The target was a response regulator transcription factor from Chloroflexota.

Target sequence, possibly a single domain of the protein: MRGGDVTQVSGKEYERGIVAGQKHVLVIDDDPDFLDYVTIVLSANDYRVRTARSAGEGLEMMRQDLPDLVMLDVMISYALDGWDVSRQMQSDSRLRDIPVLIVSAIVSREDDDLLASDKGGRVDAFMSKPLEPSALLSCVAGLIRTS

Starting nanobody (VHH), numbered sequentially along the chain: QVQLVESGGGPVEAGGSLRLSCAASGRTFSIQIMAWFRQAPGKEREFLSVLNWFNGRASIADSVKGRFTMSRDPAKITVYLQMNGLKPEDTAVYYCAASREFYGLGQTDPSDYGDWGQGTQVTVSS

Predicted complex (target, then binder):
């Protein structure tokens, strides 16, 4: 396995105040068990993981430290607040290029309409809960690699 | 279930161009990624191109890079394969495929795709 060589963490990334090669995923979801699960899976695979339990917290955190990927539950608090996060990211020049993985337990009729339209903001992939570790890891790697 | 219908194939002279279309219908909200494959007589199925349905980004196989381009029209729920500089070795049945799962633009294995069209024949004469 040639990927994951520790020597990849050298010098150049140090100048920007980041650990070289480590990708940053921000997970926004109000379910603490889901946040714990995703953190365990992603951290075991060398991702830096930050979590937020509200839309406002998530937006503030991504503005402080730009993630390489945002995982976003559309049902963060009450009805569709997660879509507002995606729309705000799309309207902000610093955030609009960050890929967004939408996650949902059950796709409602309202979610179906938003996924099919431009009203929901940026969407780069979608996964239904529960997330299998291999599918989650493949999707996250694929989104970061192509962003 | 997603139904895929390819069109635009046919005979073409070497050096010519064709644009293939693949229209999707049914439960199209489930599509995350779409791809083009081809299969020449006696050959294994060959990956050509893959496109992220949500953002339109695409990747093209090295063997056809510079000649083939993949794009989409969300309003018609359709993807296209523009083929230029066609050669006799491009003769094949061309297939459109879709997946409900996204593993990235490196998703080039036919087994990663659950929905397939019936194919459209492209025949390039010398």
């Amino acid at each position: 396995m040639r990927g994951g060589d520790v020597t990849q963490v050298s010098g150049k990334e140090y100048e920007r105040g980041i650990v070289a090669g480590q990708k940053h995923v921000l997970v926004i979801d109000d379910d603490p068990d889901f946040l714990d699960y995703v953190t365990i899976v992603l951290s075991a695979n060398d991702y830096r993981v930050r979590t937020a339990r509200s839309a406002g917290e998530g937006l503030e955190m991504m503005r402080q430290d730009l993630p390489d990927l945002v995982m976003l539950d559309v049902m963060i608090s009450y009805a569709l607040d997660g879509w507002d996060v995606s729309r705000q990211m799309q309207s902000d020049s610093r955030l609009r290029d960050i890929p967004v993985l939408i996650v949902s337990a059950i796709v409602s009729r309202e979610d179906d309409d938003l996924l099919a339209s431009d009203k929901g903001g940026r969407v780069d992939a979608f996964m239904s809960k529960p997330l299998e570790p291999s599918a989650l890891l493949s999707c996250v790697a694929g989104l970061i690699r192509t962003s | 279930q997603v139904q895929l219908v390819e069109s635009g194939g046919g005979p073409v002279e070497a050096g010519g161009s064709l644009r293939l279309s693949c229209a999707a219908s049914g439960r199209t909200f489930s599509i995350q990624i779409m791809a083009w494959f081809r299969q020449a007589p006696g050959k294994e199925r060959e990956f050509l191109s893959v496109l992220n349905w949500f953002n339109g980004r695409a990747s093209i196989a090295d063997s056809v890079k510079g000649r083939f381009t993949m794009s989409r029209d969300p309003a018609k729920i359709t993807v296209y394969l523009q083929m230029n500089g066609l050669k006799p070795e491009d003769t094949a049945v061309y297939y459109c495929a879709a997946s409900r799962e996204f593993y990235g633009l490196g998703q080039t294995d036919p087994s990663d795709y659950g929905d397939w069209g019936q194919g459209t024949q492209v025949t390039v004469s010398s």

All structures and binding effects described here were obtained by prediction rather than by measurement.

The first trial introduced S30D into CDR1 of the nanobody and left predicted affinity essentially unchanged. The model could not place the starting design on the target with confidence, and replacing a small hydroxyl side chain with a carboxylate did not alter that. No contacts could be assigned to either residue, and the starting design remained the incumbent.

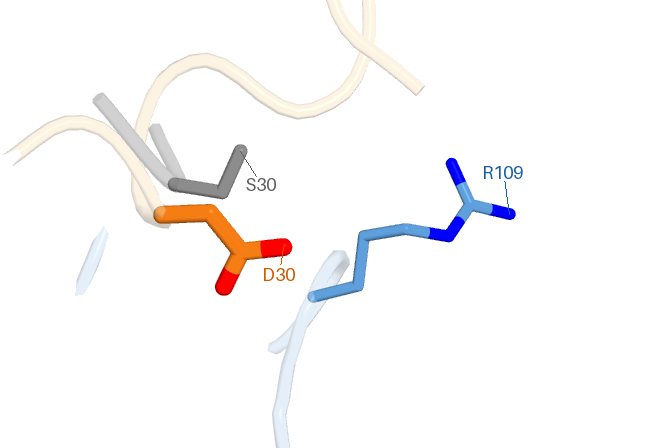
The S30D mutation and target Arg109, with the old side chain in gray, the new one in orange and target residues in blue. In every panel, a dashed line is a polar contact in that particular model; the description keeps to bonds found in a majority of the models.

The second trial made the CDR3 mutation Y103A, which scored above the starting design. The nanobody now took up a defined position, with the methyl group of Ala103 resting against target Ser138 and its backbone hydrogen-bonded to target Arg145. Both partners lay in the target's C-terminal helix. A small side chain may have let the loop settle against this helix more easily, although no reliable structure of the tyrosine version was available to show a clash. The Ala103 design became the incumbent.

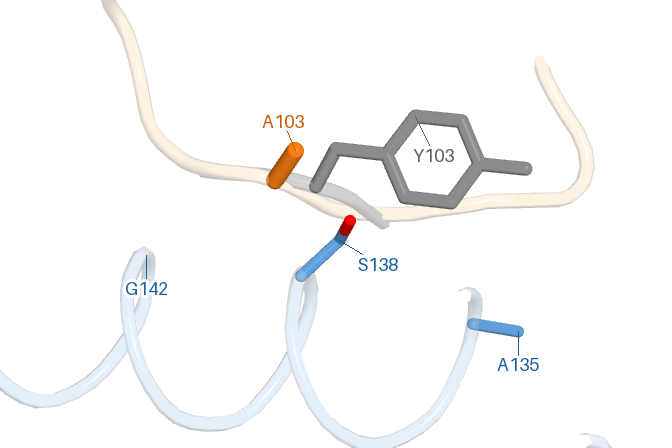
The Y103A mutation with target Ala135, Ser138 and Gly142.

In the third trial, F102G and G104N were made together in CDR3, and predicted affinity fell sharply. Binder Phe102 had lain against target Gly142 and Leu143, while binder Gly104 had only grazed target Gly142 and Thr146. The variant could no longer be placed reliably. A glycine in a helix leaves a shallow surface that a ring can cover, and this pair of mutations both removed the ring and added a side chain close to the helix. Either could have been responsible, and neither was kept.

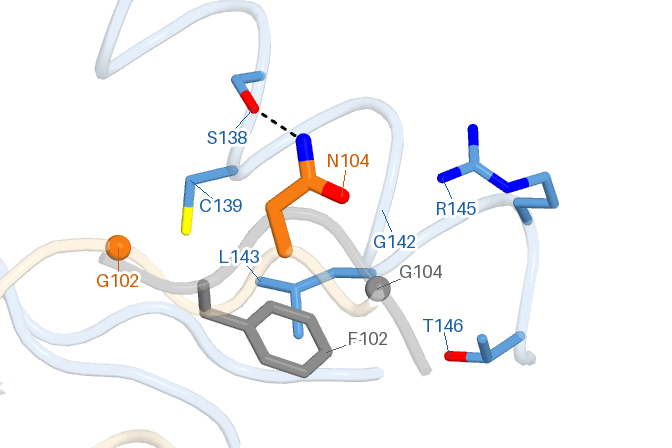
The F102G and G104N mutations beside target Ser138, Cys139, Gly142, Leu143, Arg145 and Thr146.

The fourth trial tested N55T in CDR2, giving a design far less likely to bind, by the model. Binder Asn55 had formed a hydrogen bond with target Asp124, in the loop leading into a strand, and with threonine the position of the whole nanobody became uncertain. Threonine is also polar, but it is branched and holds its hydroxyl closer to the backbone, so it probably could not reproduce the reach of the amide. Asn55 was retained.

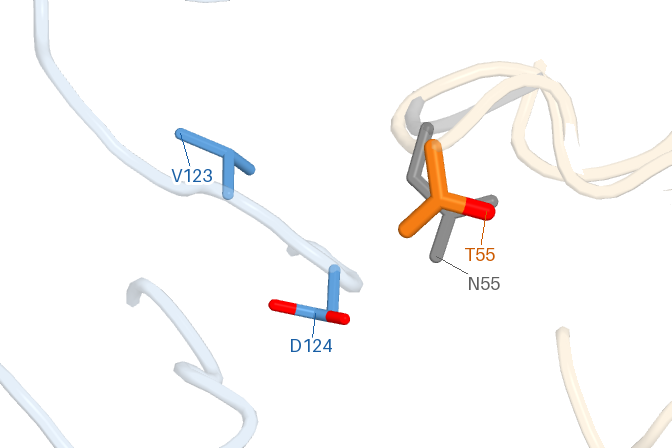
The N55T mutation with target Val123 and Asp124.

With Q32M in CDR1, the fifth trial scored below the incumbent. Binder Gln32 had been hydrogen-bonded to the backbone of target Phe126, a strand residue, whereas the methionine variant had no well-defined binding mode. Methionine is similar to glutamine in length but lacks its amide. The result suggested that this position needed to satisfy a polar backbone group, which a hydrophobic chain could not do, and the mutation was discarded.

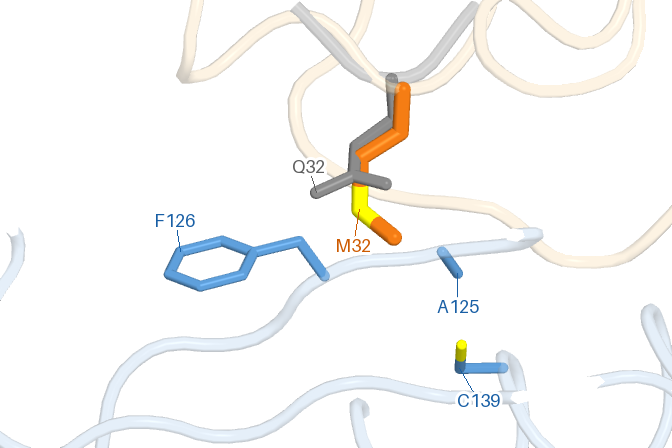
The Q32M mutation with target Ala125, Phe126 and Cys139.

The sixth trial made F102Y in CDR3, and the design scored level with the incumbent. Tyr102 preserved the contacts of phenylalanine with target Gly142 and Leu143 and also reached target Ala125. The site therefore appeared to accept either aromatic ring, with no evident benefit from the added hydroxyl. Phe102 stayed in place.

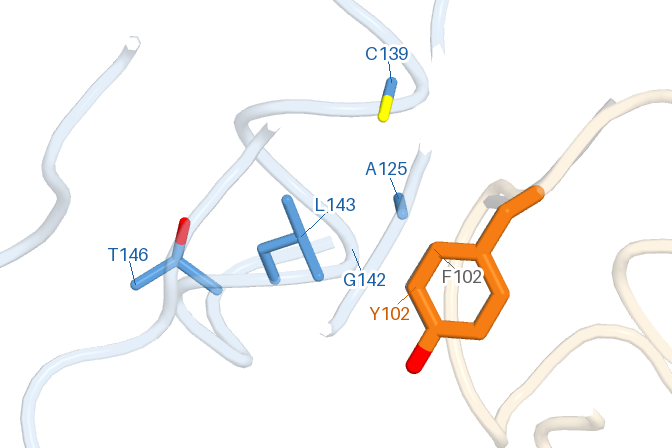
The F102Y mutation among target Ala125, Cys139, Gly142, Leu143 and Thr146.

In the seventh trial, the CDR2 mutation N52Y caused the modelled interface to deteriorate severely. Binder Asn52 had made a hydrogen bond to the backbone of target Asp124, the residue also engaged by binder Asn55. With tyrosine, the model found no dependable arrangement of the two proteins. A large ring was probably a poor substitute for a compact amide so close to the target's main chain, and the mutation was rejected.

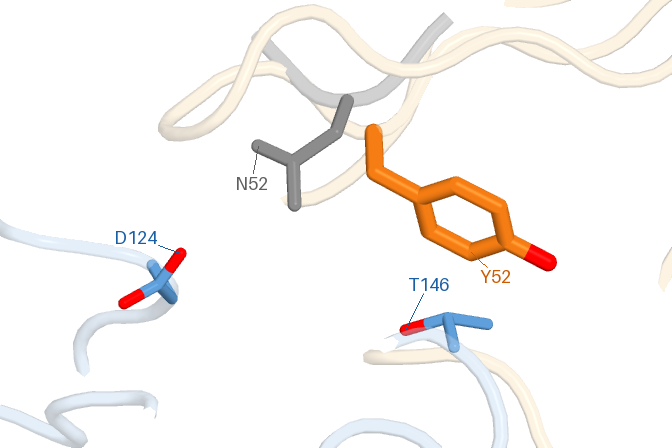
The N52Y mutation with target Asp124 and Thr146.

The eighth trial combined F29L in CDR1 with R57K in CDR2, and predicted affinity rose. Binder Phe29 had made only marginal contact with target Asp112, whereas Leu29 nestled against target Val107, Asp112 and Leu115, where a loop and a short helix formed a partly hydrophobic surface. Lys57 preserved the hydrogen bond that arginine had made to the backbone of target Thr146, although its positive charge lay near that of target Arg122. Elsewhere, binder Ala103 lost its contact with target Ser138.

The closer fit of leucine was a plausible source of the gain, but the two mutations were not tested separately. Both were carried forward in the new incumbent.

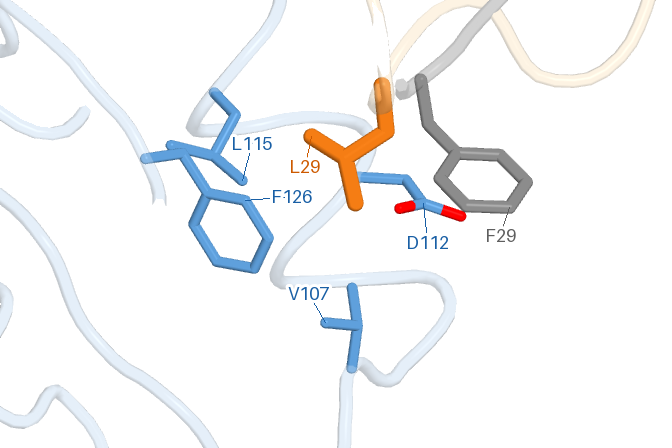
The F29L mutation with target Val107, Asp112, Leu115 and Phe126.

The ninth trial introduced N52S in CDR2, which made the design less likely to bind, by the model. The hydrogen bond from binder Asn52 to the backbone of target Asp124 disappeared, and serine merely brushed that residue. Together with the tyrosine result, this suggested a requirement for both size and polarity: serine seemed too short to make the bond, and tyrosine too large for the space. Asn52 was kept.

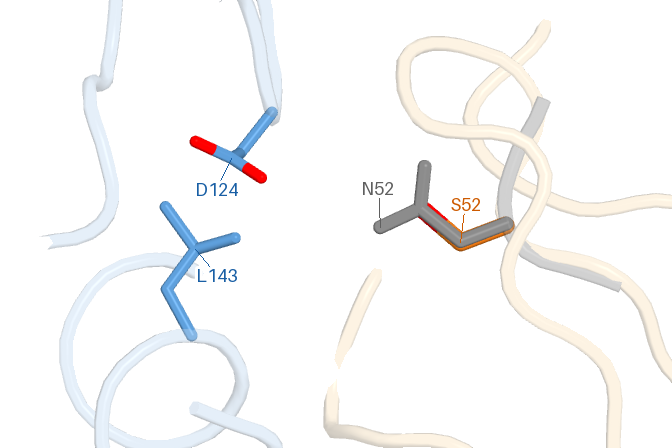
The N52S mutation with target Asp124 and Leu143.

In the tenth trial, Q32N shortened a CDR1 side chain by one methylene group, and the modelled interface improved greatly. Asn32 made a hydrogen bond to the backbone of target Phe126, as glutamine had, and binder Ala103 regained its contact with target Ser138. These contacts alone did not explain so large a gain. A shorter, less flexible amide may have held the strand at a distance that better suited the other loops, an interpretation also compatible with the poorer showing of the long, nonpolar methionine. This design became the incumbent.

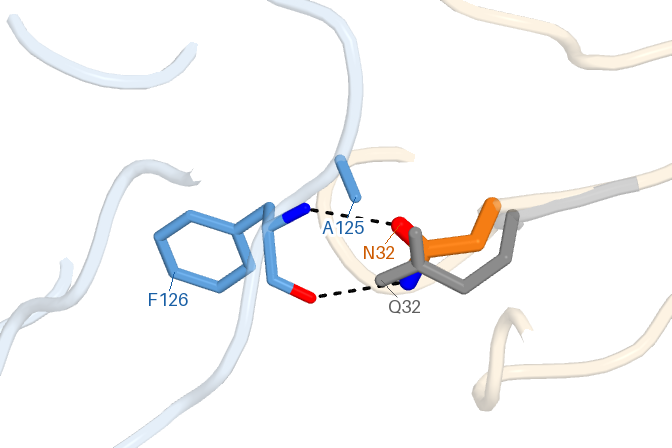
The Q32N mutation with target Ala125 and Phe126.

The eleventh trial returned to S30D in CDR1, now on the new incumbent, and predicted affinity held steady. Binder Ser30 had had no consistent partner, while Asp30 lay against target Phe126. A carboxylate has little to gain from a hydrophobic side chain, which may explain why the added contact brought no advantage. Ser30 was retained.

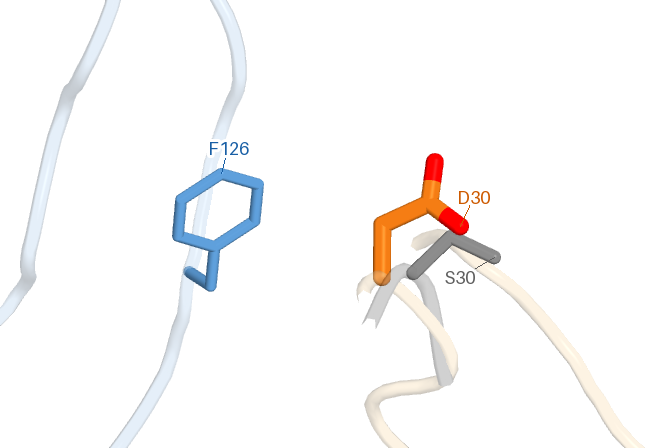
The S30D mutation with target Phe126.

The twelfth trial placed tryptophan in CDR3 through G104W, and the variant scored far below the incumbent. Binder Gly104 had skimmed target Gly142, Arg145 and Thr146, and after the mutation the complex could not be modelled with confidence. The light contacts of glycine evidently did not signal a cavity waiting to be filled. More probably, the loop passed too near the helix to admit a side chain, or depended on the backbone freedom of glycine. Either reading also fitted the earlier variant containing G104N, and Gly104 was kept.

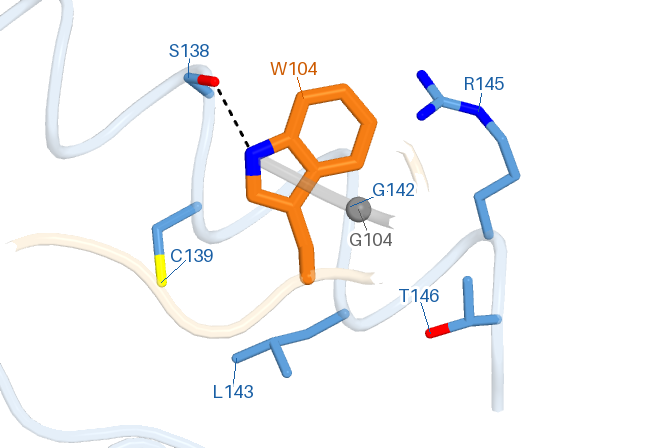
The G104W mutation beside target Ser138, Cys139, Gly142, Leu143, Arg145 and Thr146.

In the thirteenth trial, F102V in CDR3 produced a steep fall in predicted affinity. In the incumbent, the ring of binder Phe102 bridged target Ala125 in the strand and target Cys139, Gly142 and Leu143 in the helix. Valine lost all of these and only grazed target Ser138. The disturbance spread across the binder: Leu29 left target Val107, Lys57 lost its bond to the backbone of target Thr146, and Ala103 parted from target Ser138, although Asn32 gained a contact with target Ala125.

Since tyrosine had been tolerated here, the site seemed to require the reach and flat face of an aromatic ring, beyond hydrophobicity alone. The valine was not adopted.

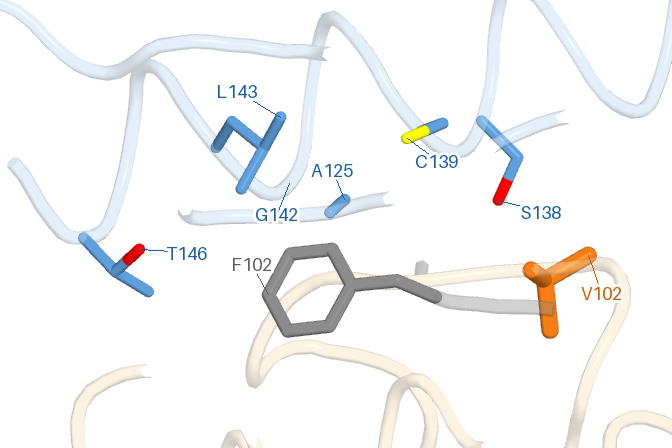
The F102V mutation among target Ala125, Ser138, Cys139, Gly142, Leu143 and Thr146.

The fourteenth trial paired L29S in CDR1 with F54S in CDR2, and the modelled interface deteriorated drastically. Binder Leu29 had covered target Val107, Asp112, Leu115 and Phe126, while binder Phe54 had lain across target Leu115 and the stretch from Val123 to Phe126. The two thus shared a largely hydrophobic patch. With small polar serines in their place, the nanobody had no reliable position. Loss of this burial was the likely cause, though the share of each mutation could not be determined. Both were discarded.

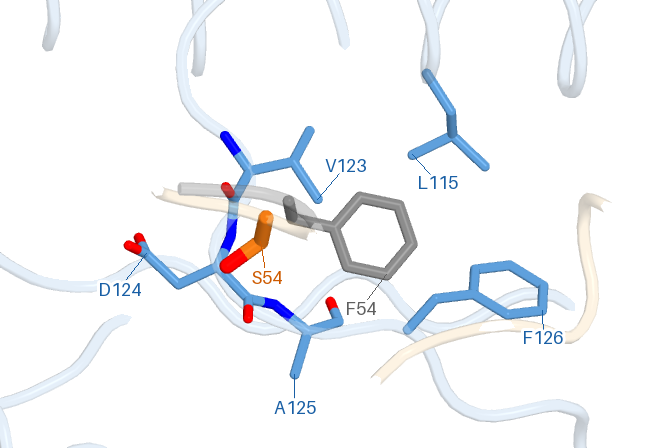
The F54S mutation, with the variant superimposed on the earlier design's pose, beside target Leu115, Val123, Asp124, Ala125 and Phe126.

The fifteenth trial made N55T in CDR2 together with Q107S in CDR3, and the result scored well below the incumbent, by a large margin. Binder Thr55 still touched target Asp124 but lacked the hydrogen bond made by asparagine. Binder Lys57 also lost its bond to the backbone of target Thr146, and binder Ala103 its contact with target Ser138. Neither glutamine nor serine at binder position 107 engaged the target consistently. Because N55T alone had caused a large drop earlier, it was the likelier cause, although an effect of Q107S could not be excluded. The incumbent was unchanged.

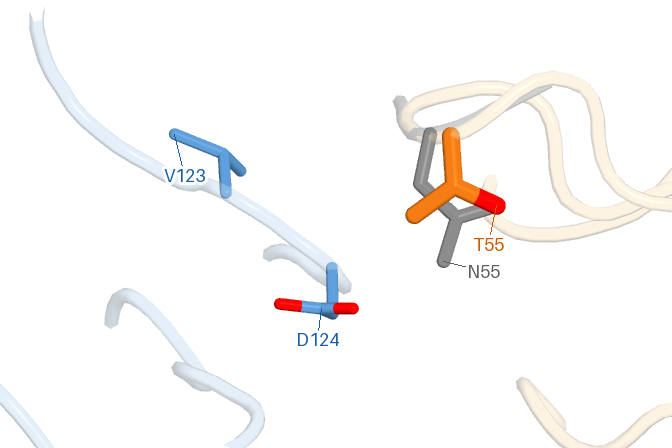
The N55T mutation with target Val123 and Asp124.

In the sixteenth trial, K57S in CDR2 and A103F in CDR3 together lowered predicted affinity. Binder Ser57 made no persistent contact, so the proximity to the like charge of target Arg122 was relieved, but the hydrogen bond to the backbone of target Thr146 was lost. Binder Phe103 kept both the contact with target Ser138 and the backbone bond to target Arg145, while the neighboring binder Phe102 lost touch with target Cys139. The missing bond may have mattered, or the larger residue at 103 may have displaced its neighbor, in keeping with the earlier preference for alanine over tyrosine. The trial could not distinguish these possibilities, and neither mutation was retained.

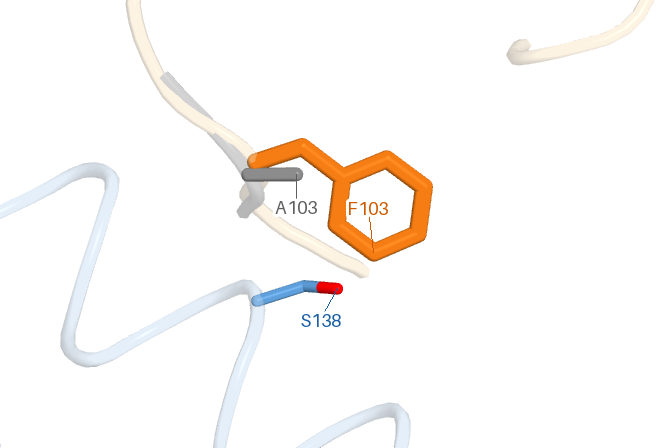
The A103F mutation with target Ser138.

The seventeenth trial tested E101D in CDR3, with no appreciable change in predicted affinity. Glutamate and aspartate each made only glancing contact with target Ala135. Shortening this peripheral side chain preserved its charge and removed no evident interaction, so Glu101 was left as it was.

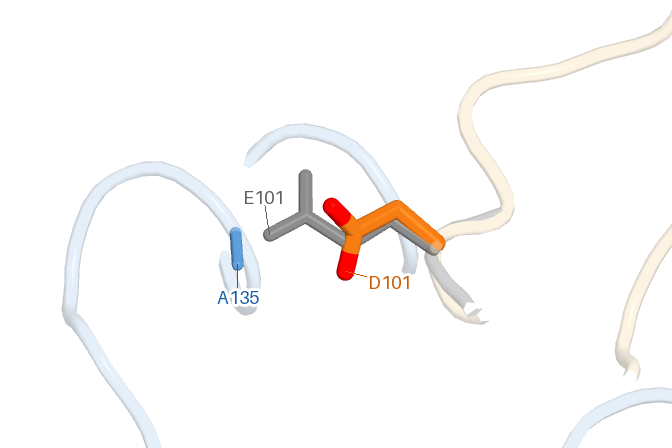
The E101D mutation with target Ala135.

The best design overall was the incumbent established in the tenth trial, carrying F29L, Q32N, R57K and Y103A. It scored far above the starting nanobody and, unlike it, had a confidently predicted interface.

Final sequence: QVQLVESGGGPVEAGGSLRLSCAASGRTLSINIMAWFRQAPGKEREFLSVLNWFNGKASIADSVKGRFTMSRDPAKITVYLQMNGLKPEDTAVYYCAASREFAGLGQTDPSDYGDWGQGTQVTVSS

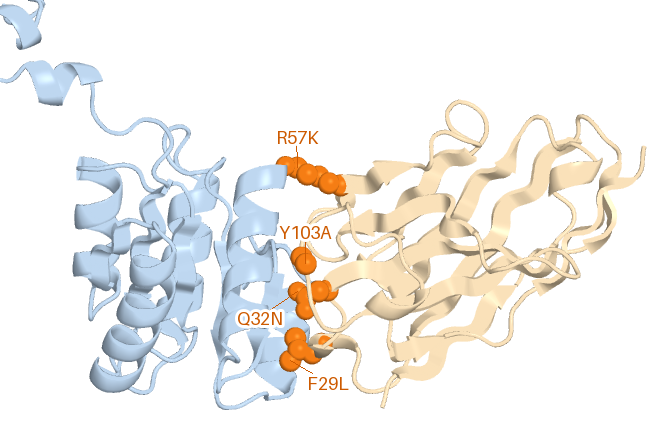
The final complex, with the target in pale blue, the binder in pale orange and the side chains that differ from the start as orange spheres.

Taken together, the predictions favored a binder that combined hydrophobic cover on both sides of the target's Ala125–Phe126 strand with short amides bonded along the strand and the loop before it. On one side, binder Leu29 and Phe54 shared the patch around target Leu115 and Phe126, although their contributions were never isolated. On the other, an aromatic ring at binder position 102, either phenylalanine or tyrosine, lay against target Ala125, Gly142 and Leu143. Asparagine was the preferred residue at binder positions 32, 52 and 55, where it bonded to the backbone of target Phe126, the backbone of target Asp124 and Asp124 itself, respectively.

Along the target's C-terminal helix, the predictions favored small residues, alanine at binder position 103 and glycine at 104, with binder Leu105 resting on target Thr146. A long hydrogen-bond donor at binder position 57 reached the backbone of Thr146, though the evidence for its importance was less direct. Binder positions 30 and 101 were indifferent to the aspartates tried there. The changes to avoid, by the model, were replacing the amides, shrinking the aromatic residue at 102, making both 29 and 54 small and polar, and adding bulk where CDR3 ran close to the helix.